Designing a minibinder for a sigma-70 domain protein

A binder to this site faced two chemical tasks: covering nonpolar side chains on the target's helices, and meeting the charges and exposed backbone of the adjoining loops. Burying a nonpolar surface is generally favorable, but a polar group taken out of water needs a new partner. The target was an RNA polymerase sigma-70 domain-containing protein from Alphaproteobacteria, possibly represented here by a single domain.

Target sequence: MSLLEKAMEDLNDREKDIITERRLKDEPVTLEDLSKVYNVSRERIRQIEVRAFEKLQKAMVRAAKEEGMPLKA

The starting minibinder, 92 residues long: SASDNDGLAKILERIESFIRKELEALRARHKSRRAVRFLLEIFTTLFYPVLKSFVDEHGGDEQEAEELIAALFEALEEELEEEEAEEAEQQQ

This is the structural model for those sequences.
């Protein structure tokens, strides 16, 4: 399991799906398509994506520090 | 004193080696170019402040730090493109 895949486990199912469909596939789903899937506004999908990205960054920092990388304490 | 853990060159090599290892691991499990590029974007965000802070602490130039960071990530991106071209050749 790659570092990214491990970090994705910190995300809930919706956050994981949004990141997967929008960033990890060569044919990304639009915000509008996801808004219809989850019955929320495009703005809400965008906010969820931003939050999911922040969560990923934190998980990646933790995992990278475990590998000895000189990230901030 | 010998309390310095890494010089600038060593921290850059460590970060590059770590990133390349993780990009290879992701590529082995996912063939999406977007996924690899996304991971590279995340690593840029994570390591840029570290490199800038290291340069600031050791009296380096902020502009030089930005140029080194850009050069690192541009080289990684170029290497990914070369690997994809080689893979396509092998499959023919």

All structures and changes in binding described here were predicted computationally, and none was confirmed by measurement.

The binder met the target with two helices and their connecting loop. On helix 1, binder F18 lay among target L3, A64, E67 and M69. The loop and the start of helix 2 faced target L24, K25 and D26. Farther along helix 2, binder F38, I42 and L46 covered a nonpolar strip including target F53, L56, M60 and V61. Each candidate was made from the current lead, initially the starting design, and compared with it. Swaps always refer to binder residues, and because they came in pairs, each outcome belonged to the pair.

1. The first candidate carried L26Y and L46Y, and predicted affinity fell sharply. On helix 1, the new tyrosine kept leucine's contact with target L4. On helix 2, binder Y46 still touched target V61 but exchanged M60 for M69, while binder F18 and F43 lost target E67 and L3, respectively. The larger, hydroxyl-bearing rings may have disturbed the fit of the nonpolar surfaces. The starting design remained the current lead.

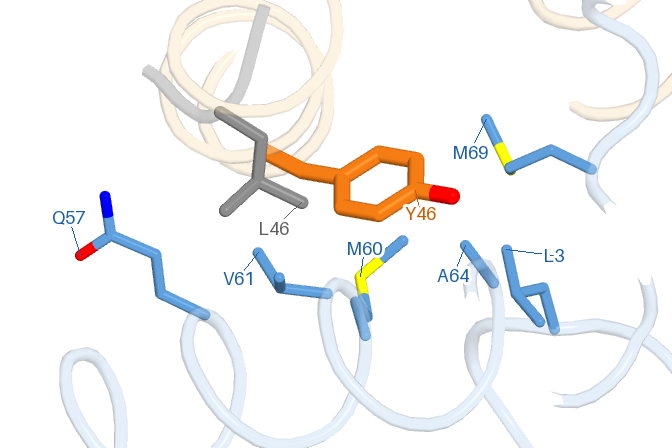
L46Y is shown near target M60, V61 and M69, with the old side chain gray, the new one orange and target residues blue. Here and below, any dashes link polar atoms that lie close in one sampled model; the text goes by what most predictions agree on, which may be fewer bonds.

2. Pairing L26Y with K31L was strongly disfavored by the calculation. Binder Y26 now reached target S2 and hydrogen-bonded to the backbone of L4. In the loop, binder K31 had only grazed target D26, and leucine found no lasting partner. Hydrogen bonds from binder R14 to target G68 and from binder S32 to target D26 disappeared, perhaps outweighing the gains. Neither swap was kept.

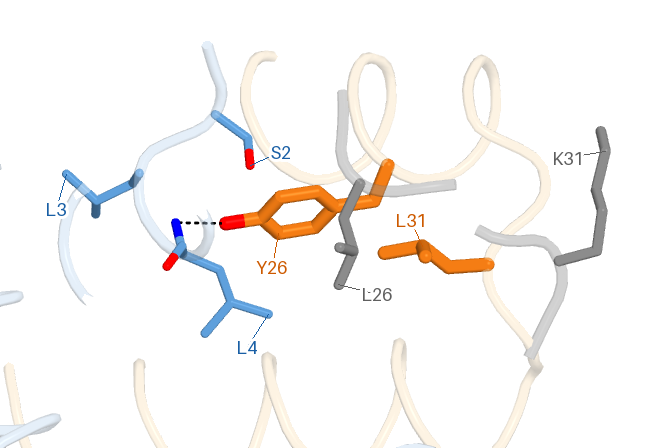
L26Y and K31L are shown with target S2, L3 and L4.

3. With F18V and I42A, computed binding stayed about level. Valine on helix 1 retained only target M69 from the ring's former neighbors, whereas alanine on helix 2 still touched target F53 and M60. New contacts elsewhere, including binder H30 with target L24, may have compensated for the smaller side chains. The current lead did not change.

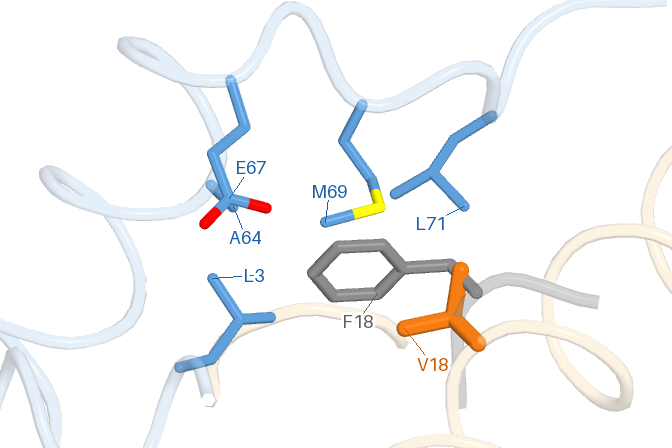
F18V is shown among target L3, A64, E67 and M69.

4. The helix 1 swaps R14E and L26Q were predicted to weaken binding. Binder R14 had donated a hydrogen bond to the backbone of target G68, which a glutamate carboxylate cannot do, and E14 only skimmed target M69 and P70. Binder Q26 stayed against target L4 and added a hydrogen bond to S2. The lost backbone bond or the polar amide beside a leucine could have been costly, and the pair was dropped.

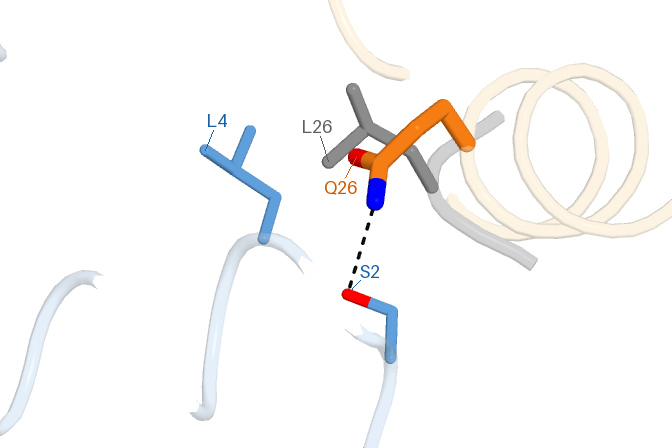
L26Q is shown beside target S2 and L4.

5. E22L and R34E came next, and the modelled interface deteriorated severely. The binder could not be placed reliably, so its new contacts were unknown. Previously, binder E22 on helix 1 had hydrogen-bonded to the backbone of target L3, and binder R34 on helix 2 to the backbone of target R22 and K25. Neither replacement could reproduce those bonds, and glutamate might also have repelled target D26. The candidate was discarded.

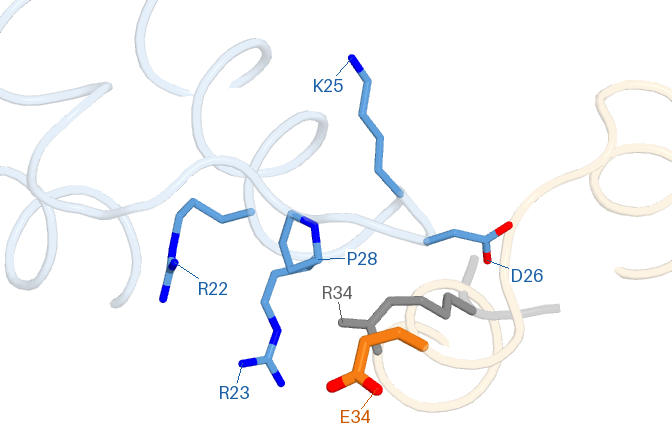
R34E is shown with target R22, R23, K25, D26 and P28.

6. A25V and L46I came next, and predicted affinity rose. On helix 1, valine settled against target S2, which alanine had hardly reached. On helix 2, isoleucine preserved leucine's contacts with target M60 and V61. A little more nonpolar bulk at one site, or a differently branched shape at the other, may have improved the fit. Both swaps were carried forward in the new current lead.

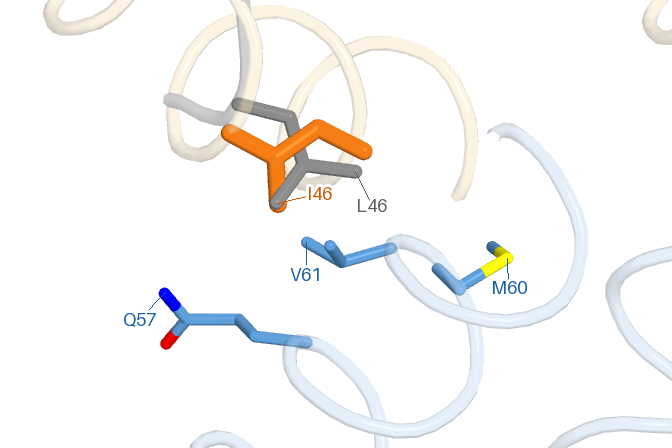
L46I is shown against target Q57, M60 and V61.

7. The helix 2 pair E41D and T45V left predicted affinity essentially unchanged. Aspartate, one methylene shorter than glutamate, lost the salt bridge to target R23 and the contact with F53. Valine made fuller contact with target Q57 than threonine had. The effects may have cancelled, or both may have been small. Neither swap was adopted.

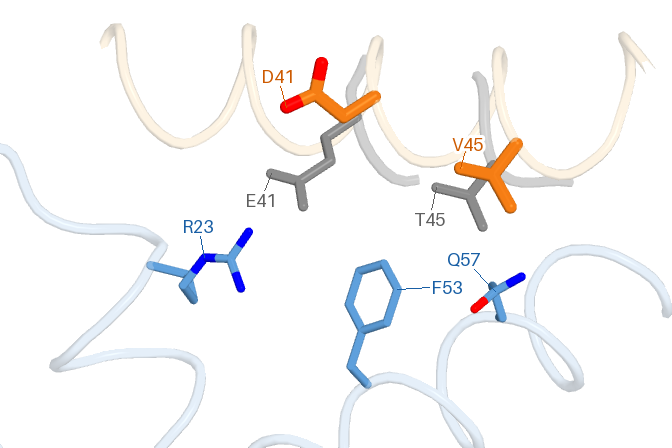
E41D and T45V are shown with target R23, F53 and Q57.

8. For R14E with E22A, the calculation showed no clear preference. Binder E14 gave up the hydrogen bond to target G68 but rested against P70. Alanine lost most of the contact with target L3, while removing a negative charge near target E67. That relief, and a new hydrogen bond from binder T45 to target Q57, may have offset the losses, which included binder K21's salt bridge to target E67. The current lead stood.

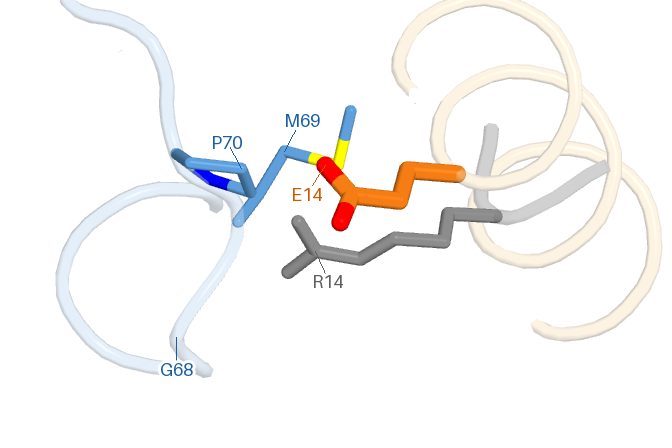
R14E is shown beside target G68, M69 and P70.

9. When F18H accompanied E22A, computed binding went down steeply. No dependable arrangement of the complex emerged. Binder F18 had touched target L3, A64, E67 and M69, and binder E22 had also touched L3. A more polar ring together with a shortened neighbor may have left this patch poorly covered, although E22A had been tolerated in another pairing. The swaps were set aside.

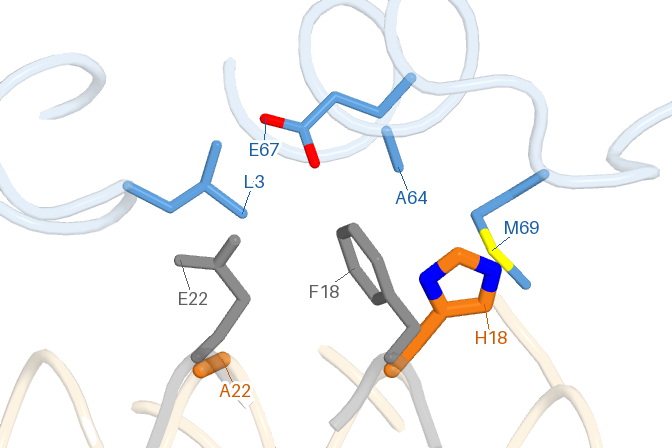
F18H and E22A are overlaid on the earlier design's pose, near target L3, A64, E67 and M69.

10. E22V and I42W were predicted to weaken binding greatly. The position of the binder became too uncertain for contacts to be read. Binder I42 had fitted against target F53, L56 and M60, where a bulky indole might not find room, and valine changed the side chain facing target L3. Crowding was a plausible but unproven cause, and the current lead was retained.

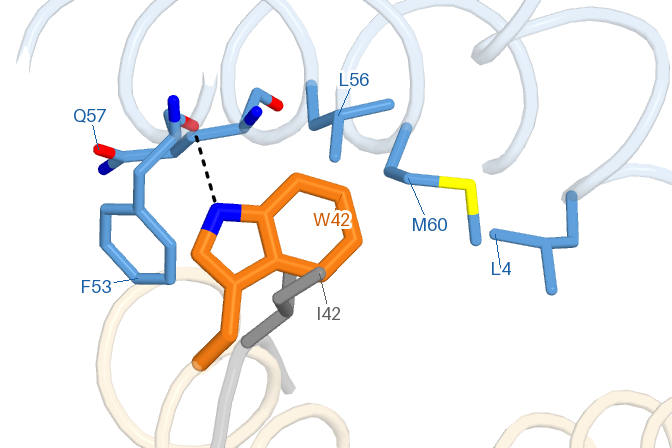
I42W is shown with target F53, L56, Q57 and M60.

11. The combination of K21E and L39R was heavily disfavored by the calculation, which gave no trustworthy docking. Binder K21 had formed a salt bridge with target E67, so reversing its charge would be expected to bring repulsion. Binder L39 on helix 2 had touched target M60, a poor neighbor for a charged guanidinium group. Either change could have contributed, and neither was kept.

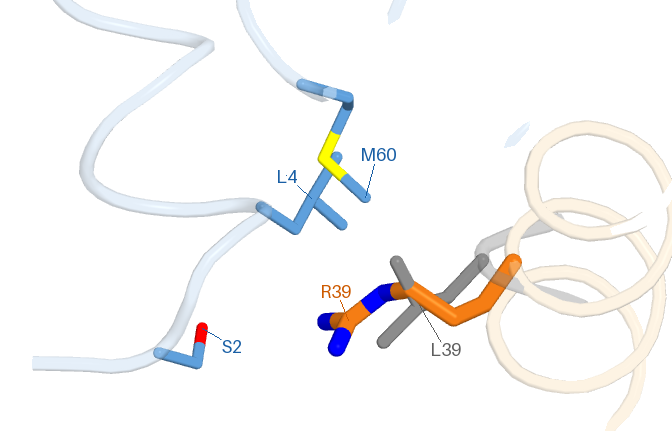
L39R is shown near target S2, L4 and M60.

12. With F18M and F38W, predicted affinity fell far below that of the current lead. Methionine kept target L3 and M69 but lost A64 and E67. Tryptophan kept target R23, L24, F53 and L56 but, despite its size, lost I19. Binder K21's salt bridge also vanished. The altered shapes may have seated the helices less well, and the candidate went no further.

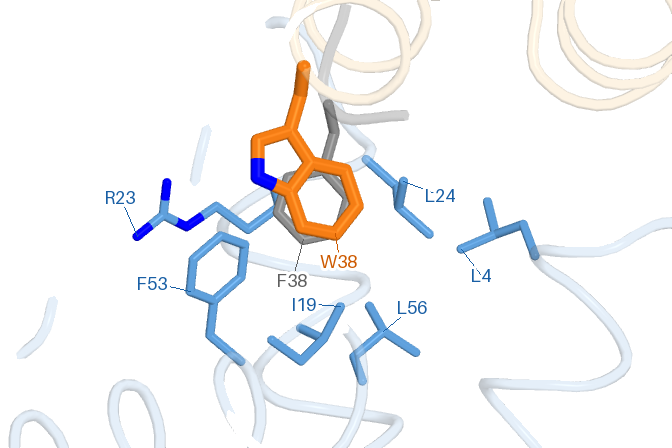
F38W is shown among target I19, R23, L24, F53 and L56.

13. After the helix 1 swaps I15L and E22L, the modelled interface deteriorated drastically, leaving no reliable geometry to inspect. Binder I15 had touched target M69, and binder E22 had lain against target L3 near E67. Every candidate with leucine or valine at position 22 had now fared this way, suggesting that branched nonpolar groups suited it poorly, though each had a companion swap. The current lead was unchanged.

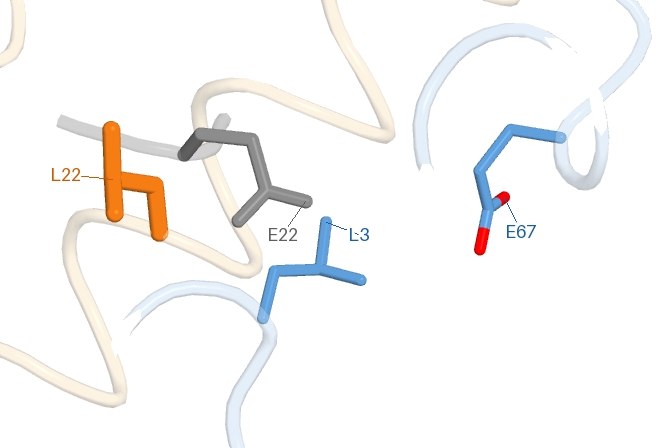
E22L is shown with target L3 and E67.

14. The helix 2 swaps R34N and V50S were predicted to strengthen binding. Asparagine touched less of the target than arginine had, but kept the hydrogen bond to the backbone of target K25 and removed a positive charge near R23. Serine, like valine, touched target L71. Elsewhere, binder I42 and T45 gained interactions with target Q57. Reduced repulsion may have contributed, and this candidate became the current lead.

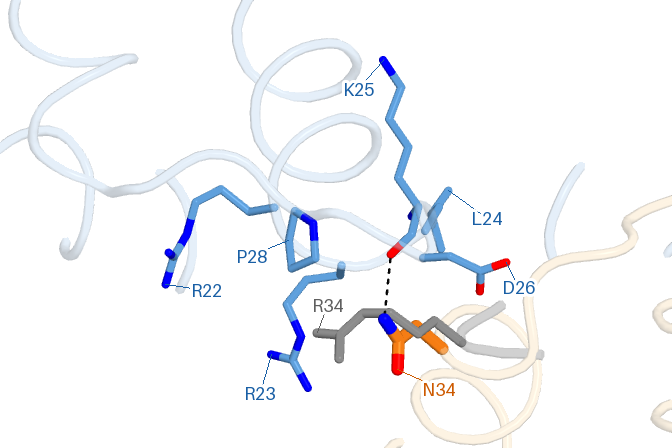
R34N is shown beside target R23, L24, K25 and D26.

15. Computed binding went down with F18H and K21R. Arginine preserved the salt bridge to target E67, while histidine kept only M69 of the ring's target partners. Valine had lost the same contacts in candidate 3 without a net penalty, so their loss alone did not explain the result. Histidine's polarity or the companion swaps may have made the difference. The pair was not retained.

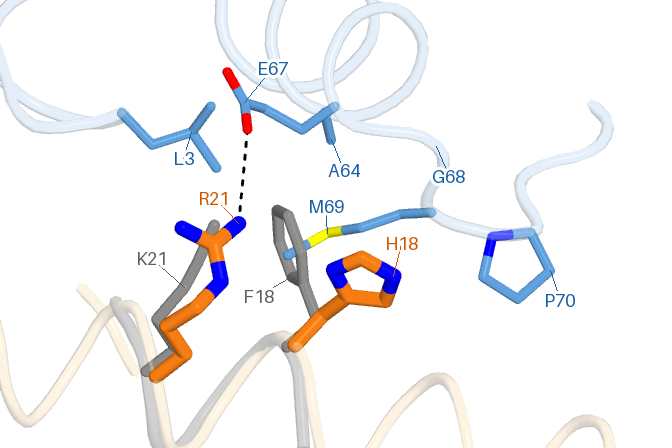
F18H and K21R are shown with target L3, A64, E67 and M69.

16. With I11Y and S32E, the modelled interface improved. On helix 1, tyrosine kept isoleucine's contact with target P70, hydrogen-bonded to its backbone and also reached M69. In the loop, glutamate traded serine's hydrogen bonds for one to the backbone of target D26 and lay against K25 and D26. Binder A35 gained a backbone-to-backbone bond with target L24. These gains apparently outweighed placing a negative charge near target D26, and both swaps entered the current lead.

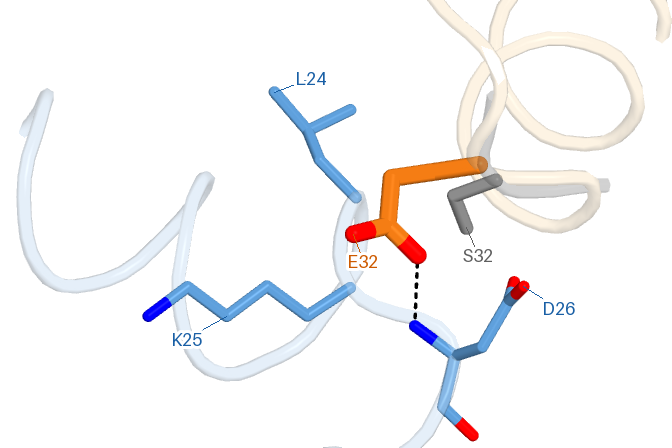
S32E is shown with target L24, K25 and D26.

17. R14E combined with F54A was disfavored by the calculation. Binder R14 had hydrogen-bonded to the backbone of target G68 and rested against M69 and P70, which glutamate only brushed. On helix 2, alanine scarcely reached target K72, where phenylalanine had made contact. Binder Y11 also lost target M69. The pair probably loosened the hold on the target's C-terminal loop and was dropped.

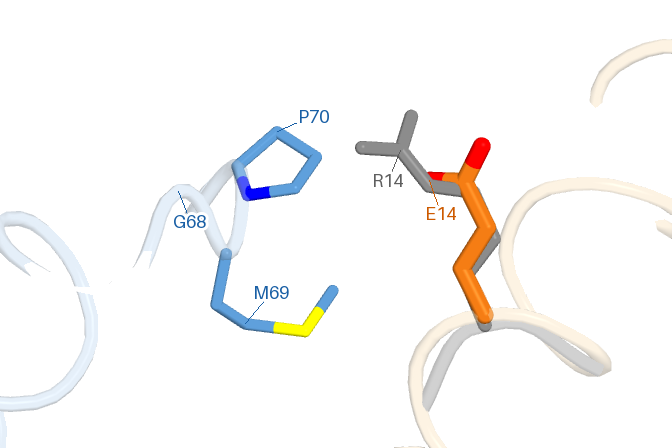
R14E is shown near target G68, M69 and P70.

The best design overall was candidate 16, with predicted binding far better than that of the start. It carried I11Y, A25V, S32E, R34N, L46I and V50S, and its interface was modelled with confidence.

Final sequence: SASDNDGLAKYLERIESFIRKELEVLRARHKERNAVRFLLEIFTTIFYPSLKSFVDEHGGDEQEAEELIAALFEALEEELEEEEAEEAEQQQ

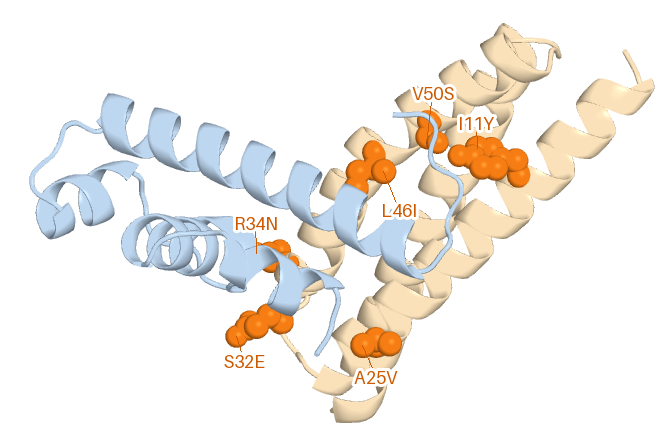
The final complex is shown with the target pale blue, the binder pale orange and the side chains that differ from the start as orange spheres.

The predictions favored a nonpolar center of closely fitting side chains. Binder F38, L39, I42 and I46 covered the target helix bearing F53, L56, M60 and V61, while binder I15, F18 and F47 gathered around target M69, and binder V25 and L26 met the target's N-terminus. Smaller nonpolar residues at binder positions 18 and 42 were tolerated together.

Around that center, the favored design offered hydrogen bonds to the target's loop backbone: binder Y11 to P70, R14 to G68, E32 to D26 and a neutral N34 to K25, with a small polar S50 reaching K72. Positive side chains at binder positions 21 and 29 paired with target E67 and E5.

The features to avoid, each inferred from paired swaps, were larger aromatics at binder positions 26, 38, 42 and 46, histidine at 18, leucine or valine at 22, charge reversal at 21 or 34, and a charge at 39. Overall, the calculation favored a binder that covered the nonpolar strip without crowding it and supplied polar partners for the loops on either side.